Researcher: The target is bacterial 6-carboxy-5,6,7,8-tetrahydropterin synthase: MAAIYTLKILTDFASAHTLRDYPGECRRMHGHNWKLEVEVTAHVLDQQGMAMDFKAIKENARNLCAQLDHRYLNDIPPFDQINPTAENLAAFFYRGLSEKLNNERARVSAITLWETERACVRYTEDQQQ

The starting nanobody, numbered sequentially along its chain: EVQLVESGGGLVQAGGFLRLSCELRGSTFGDADHAWFRQAPGKEREFVAGMDGDGEAFEFVKGRFTISRDNAKSTVYLQMSSLKPEDTAIYFCARLDYYYAWGKSKNKMYWGRGTQVTVSS

In silico complex, binder last:
Amino acid sequence: MAAIYTLKILTDFASAHTLRDYPGECRRMHGHNWKLEVEVTAHVLDQQGMAMDFKAIKENARNLCAQLDHRYLNDIPPFDQINPTAENLAAFFYRGLSEKLNNERARVSAITLWETERACVRYTEDQQQ
Amino acid sequence: EVQLVESGGGLVQAGGFLRLSCELRGSTFGDADHAWFRQAPGKEREFVAGMDGDGEAFEFVKGRFTISRDNAKSTVYLQMSSLKPEDTAIYFCARLDYYYAWGKSKNKMYWGRGTQVTVSS
């Protein structure tokens, strides 16, 4: 039997975007107050009994949010080339935070990105590596 | 030719207010979206506020900046209050037109030349 620890932090940012080549109302310029949930999963704890410092998770999430906050996303790579959908944003956070946080003990396991208070995308990746 | 002409910028004391105006020439408001952006020296351009063709507004400077429009004057406004030195920037008006080409929904963004806002401490 092995314990699984999943840590979660919440933070937010605001941005505007348009969806290129989309036929519906969502194509129009919209502003959103995005809520970001970051899940980090670990199977072992350090000597102090911690999977990862919540402050470290939040700080890295805030730093990445700061790149998008108060911006028109379509001007920011990669969203100057791909549509800044909730799905693509969730993947951006997942991969960007994985690069900053993942270590031998703990890994980013999910990103949940709320476009509105009633709609979100939960992004995960297969653990093949 | 679509033109966006900003006015109303200038020097203002911290805590003061300004109203920026953006006159649309060469087209009608129609179904387009309009927005205000700002850019401080050495910083990335920021989205400040926007309004869609139905008049629905979204503002990112909480409680201090409000976007509005006057259809009769073909003018979009940014009402700025409680100004702070960090609001110092060139403010740009933008218009986003939508059109359909080759079976796909496309858009084109038009920019004004900007108006300087300087907030002294």

Modeller: All structures and binding changes here are computed predictions, not laboratory measurements.

Researcher: The first step is F58→N in the nanobody's CDR2. The phenylalanine packs against target M29, H30 and G31. What happens?

Modeller: The design ranks far worse, with no reliable pose. Asparagine is smaller and polar, so it probably cannot replace the ring's broad contact. The starting design remains the template.

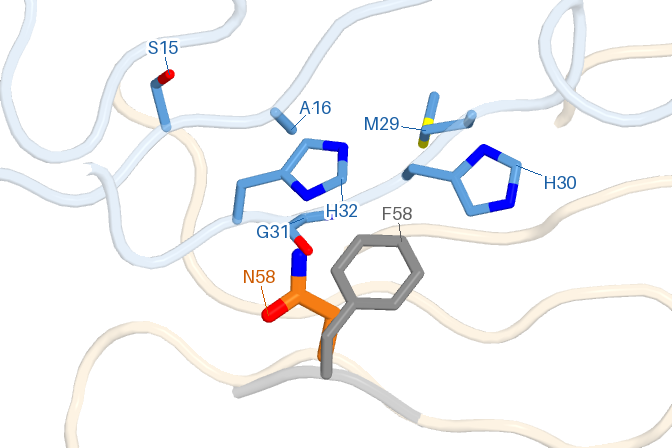
F58→N overlaid on the earlier pose near M29, H30 and G31, with the old side chain gray, the new one orange and target residues blue. Each close-up shows one of several predicted models, with close polar atoms joined by dashes; the text follows the consensus of the predictions, so the two can differ.

Researcher: What about D33→V in CDR1? The aspartate forms a salt bridge with target R28, touches M29 and hydrogen-bonds to its backbone.

Modeller: This is predicted to destabilize the complex severely, leaving its arrangement uncertain. Valine offers neither charge nor a side-chain hydrogen bond, a likely reason. The template stays.

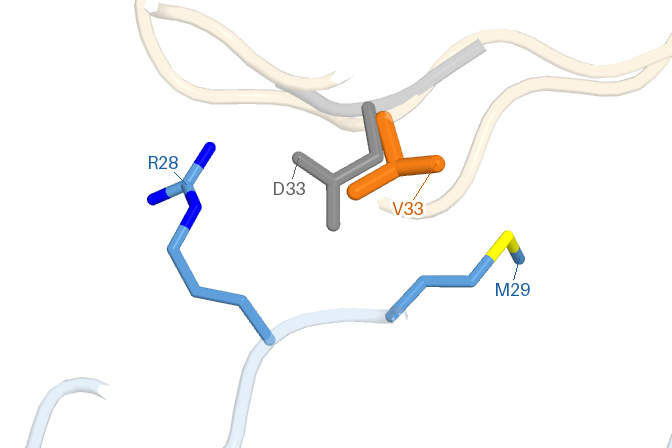
D33→V overlaid on the earlier pose beside target R28 and M29.

Researcher: Next, D31→E with F58→V. D31, in CDR1, holds target R28 through a salt bridge and a backbone hydrogen bond, while F58 covers M29 through G31.

Modeller: The pair ranks much worse and is dropped, with no trustworthy placement. Glutamate keeps the charge but lengthens the reach, and valine removes the ring. Either could be responsible.

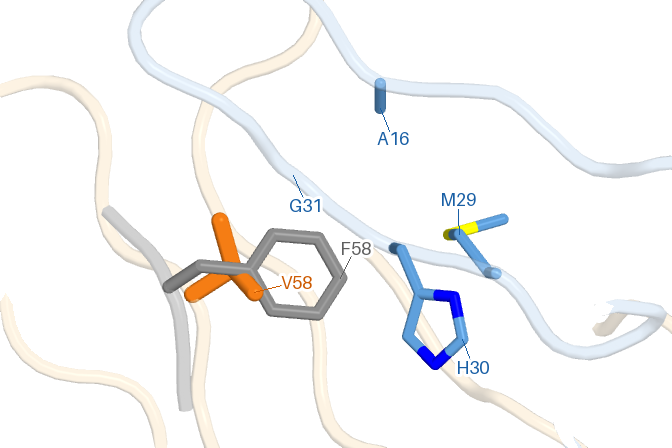
F58→V near target A16, M29, H30 and G31.

Researcher: And D33→Y, replacing the acid that contacts target R28 and M29?

Modeller: The modelled interaction gets far weaker, and no dependable pose emerges. Tyrosine can hydrogen-bond, but it is bulky and uncharged, which suggests a hydroxyl cannot stand in for the carboxylate. D33 stays.

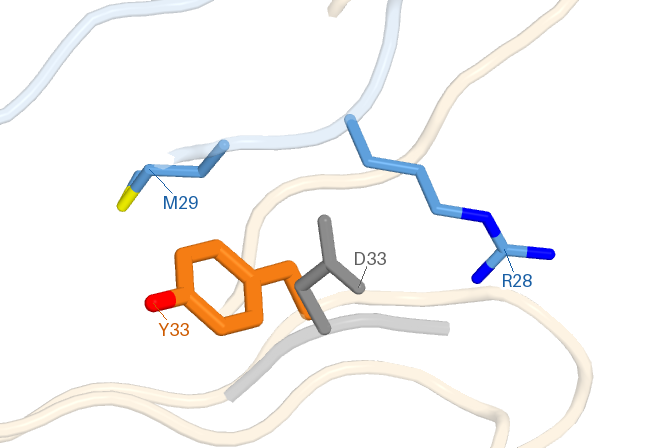
D33→Y beside target R28 and M29.

Researcher: Now F58→W with L96→Q. F58 lies on target M29 through G31, and L96, in CDR3, rests against T18.

Modeller: The ranking is about the same, so neither is kept. Tryptophan preserves those contacts and adds a hydrogen bond to the target's G31 backbone. Glutamine hydrogen-bonds to target T18 and Y72 and touches M29. A large ring at 58 seems acceptable, though the extra bonds bring no net gain.

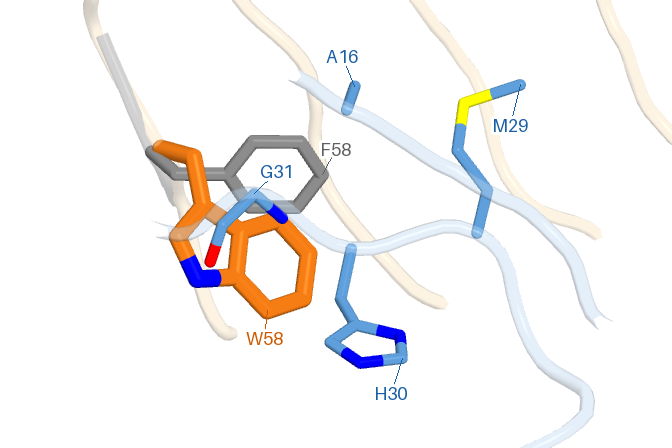
F58→W near target A16, M29, H30 and G31.

Researcher: What does N107→F do? This CDR3 asparagine only grazes target T18.

Modeller: It is predicted to stabilize the complex, and becomes the template. The ring packs against target T18 and R20, probably covering surface that asparagine leaves unused. Arginine's hydrocarbon stem and flat tip can both suit an aromatic neighbor.

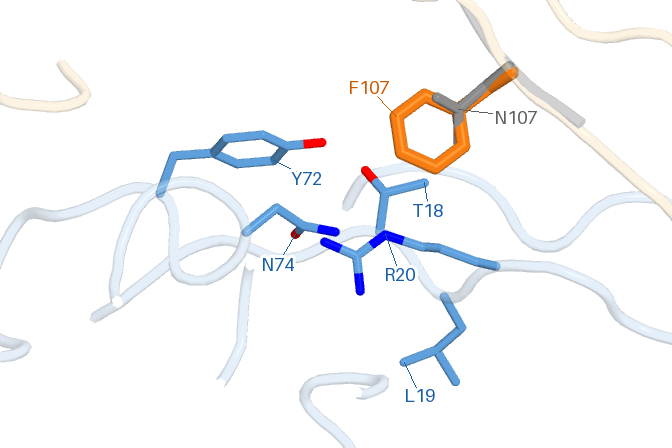
N107→F near target T18, R20 and Y72.

Researcher: Then D33→R with S105→F. D33 pairs with target R28. S105, in CDR3, hydrogen-bonds to the backbone of target D21 and Y22 and touches C26.

Modeller: This ranks far worse, without a credible pose, and the template holds. Putting a positive charge beside R28 is the likely problem, given the other losses at 33, but the phenylalanine's effect cannot be separated.

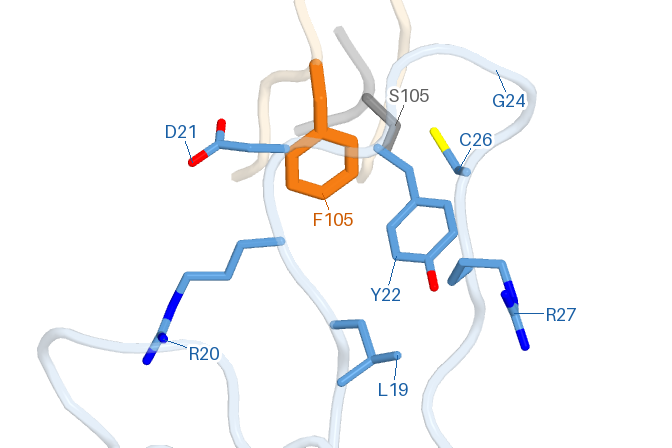
S105→F overlaid on the earlier pose near target D21, Y22, C26 and R27.

Researcher: How about F58→A, trimming the ring that lies over target M29 through G31?

Modeller: The modelled interaction becomes much weaker, and the pose is unresolved. Alanine adds no polarity, so this points to lost packing area as the cost. F58 is retained.

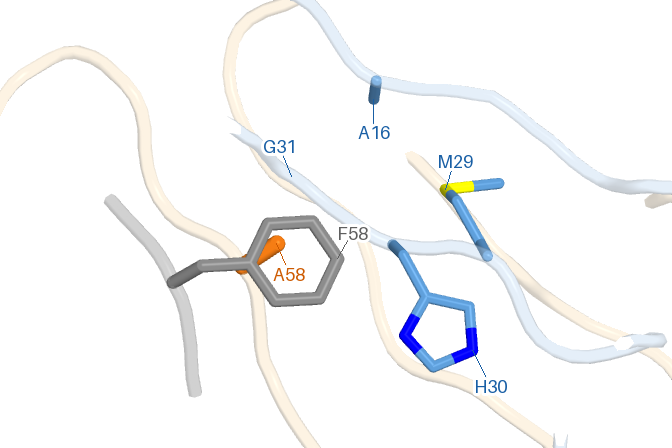
F58→A near target A16, M29, H30 and G31.

Researcher: And D33→L, at the salt bridge to target R28?

Modeller: A large destabilization is predicted, again with no reliable placement, so it is discarded. Leucine is close to aspartate in shape, which suggests that the carboxylate's charge and hydrogen bonding matter more than filling the space.

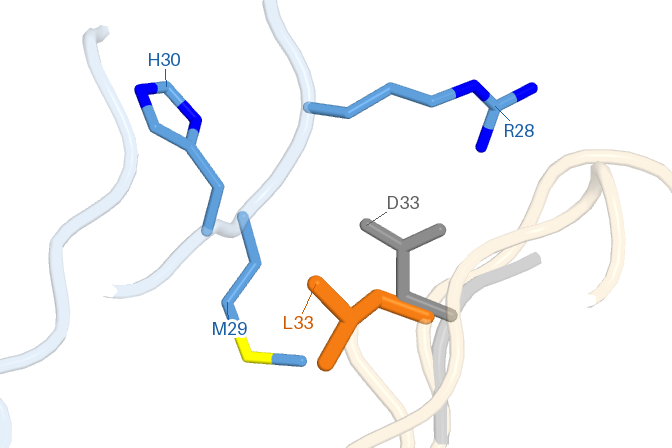
D33→L overlaid on the earlier pose beside target R28, M29 and H30.

Researcher: Next, D52→Q with S105→Y. D52, in CDR2, packs against target R28, while S105 contacts D21, Y22 and C26.

Modeller: The modelled interaction gets stronger, and both mutations join F107 in the template. Q52 still touches R28 and adds a hydrogen bond to the target's M29 backbone. Y105 keeps the backbone bond with D21 and gives up those to Y22, instead packing against Y22, P23 and R27. Glutamine's reach and tyrosine's broad face could each help, but neither is tested alone.

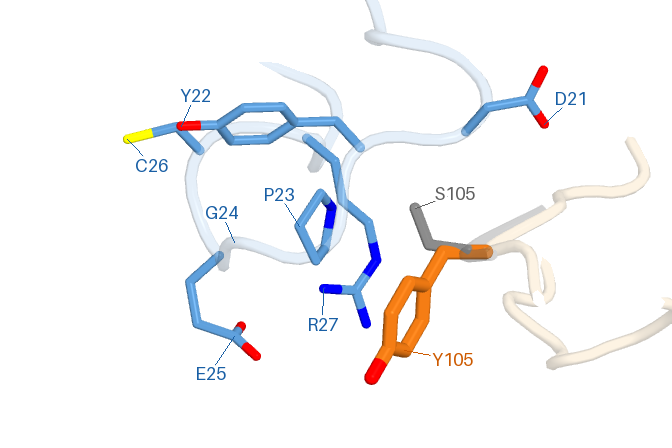
S105→Y near target D21, Y22, P23 and R27.

Researcher: What about M51→F with F58→Y, both in CDR2? M51 only brushes target M29, whereas F58 packs on it along with H30 and G31.

Modeller: The pair ranks worse and is not kept. F51 remains marginal, while Y58 holds H30 and G31 but loses M29. The hydroxyl may shift the ring, or the bulkier residue at 51 may disturb the loop.

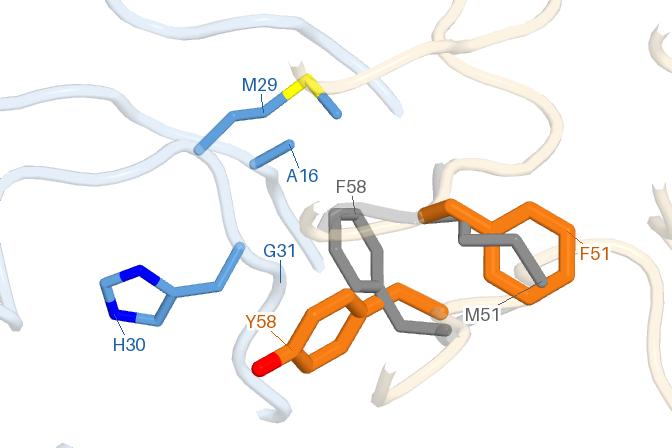
F58→Y and M51→F near target A16, M29, H30 and G31.

Researcher: Now G53→Q with L96→I. G53, in CDR2, hardly reaches target R28, and L96 currently touches both T18 and M29.

Modeller: The predicted interaction is essentially unchanged, as is the template. Q53 makes little contact either. I96 keeps M29 but loses T18, and nanobody A35 slips off M29. Those small contacts appear dispensable here.

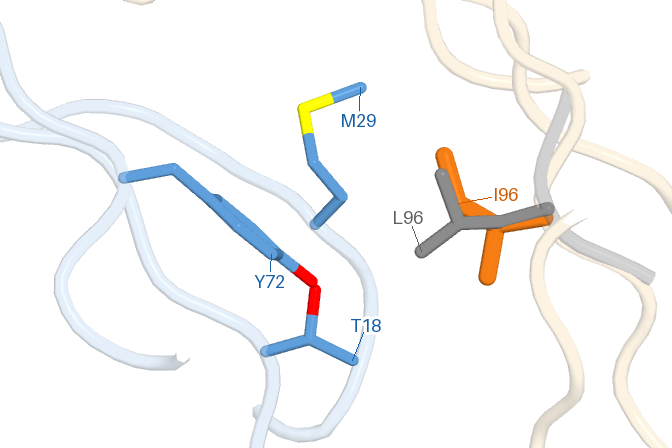
L96→I near target T18, M29 and Y72.

Researcher: Then Y98→F with F107→R, both in CDR3. Y98 packs on target R28 and hydrogen-bonds to the M29 backbone, and F107 covers T18 and R20.

Modeller: Together they are predicted to destabilize the complex greatly, so both are rejected. F98 touches target R27 and R28 but loses the hydrogen bond. R107 gains a salt bridge to target D75, yet sits near the like-charged R20. Nanobody Y105 and K106 also lose their bonds to target D21. Repulsion and the missing hydroxyl are both plausible causes.

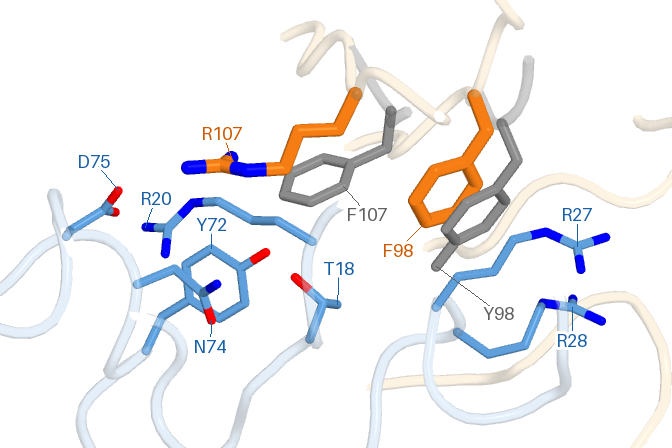
F107→R and Y98→F near target T18, R20, R27, R28 and D75.

Researcher: What does K104→H do? This CDR3 lysine leans against target D21.

Modeller: The ranking barely moves, and K104 stays. Histidine hydrogen-bonds to D21 and nanobody Y105 gains contact there, but K106 loses its salt bridge to that aspartate. The gains and loss may cancel.

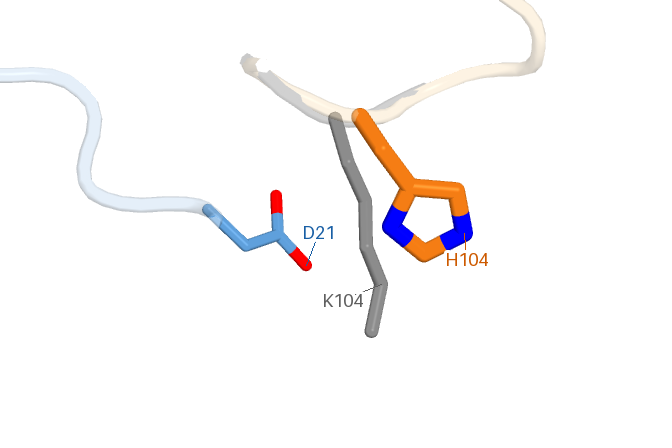
K104→H beside target D21.

Researcher: And L96→F, replacing the leucine against target T18 and M29?

Modeller: No real change in stability is predicted, so leucine remains. The ring keeps M29 and trades T18 for Y72, while nanobody A35 loses M29. Position 96 seems tolerant of varied side chains.

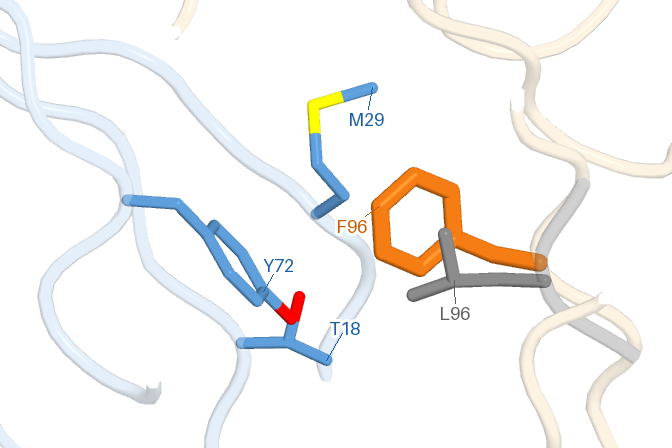
L96→F near target T18, M29 and Y72.

Researcher: Which design comes out best overall?

Modeller: The template carrying D52→Q, S105→Y and N107→F. It ranks far better than the start, with a confidently predicted interface: EVQLVESGGGLVQAGGFLRLSCELRGSTFGDADHAWFRQAPGKEREFVAGMQGDGEAFEFVKGRFTISRDNAKSTVYLQMSSLKPEDTAIYFCARLDYYYAWGKYKFKMYWGRGTQVTVSS

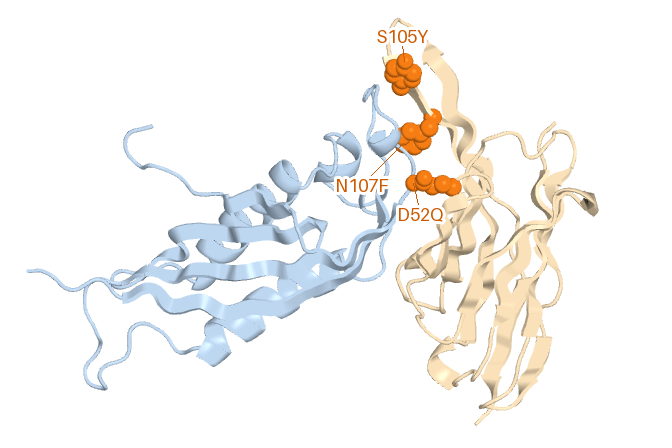
The final complex, with the target pale blue, the nanobody pale orange and side chains that differ from the start as orange spheres.

Researcher: What does this target want from a binder?

Modeller: The predictions favor aspartate at nanobody position 33, facing target R28, and a large ring at 58 over M29 through G31, either phenylalanine or possibly tryptophan. They also favor phenylalanine at 107 against T18 and R20, and Q52 together with Y105, reaching the M29 backbone and the surface around Y22.

D31 and Y98 also contact target R28, though neither is changed alone. The nanobody's framework supplies untested contacts: F37, F47 and F60 pack around target A14 through A16, H70 and Y72, and E44 pairs with R71. Positions 53, 96 and 104 look more permissive.

The predictions argue against removing the acid at 33, shrinking 58 and, less certainly, placing positive charges beside target R20 or R28.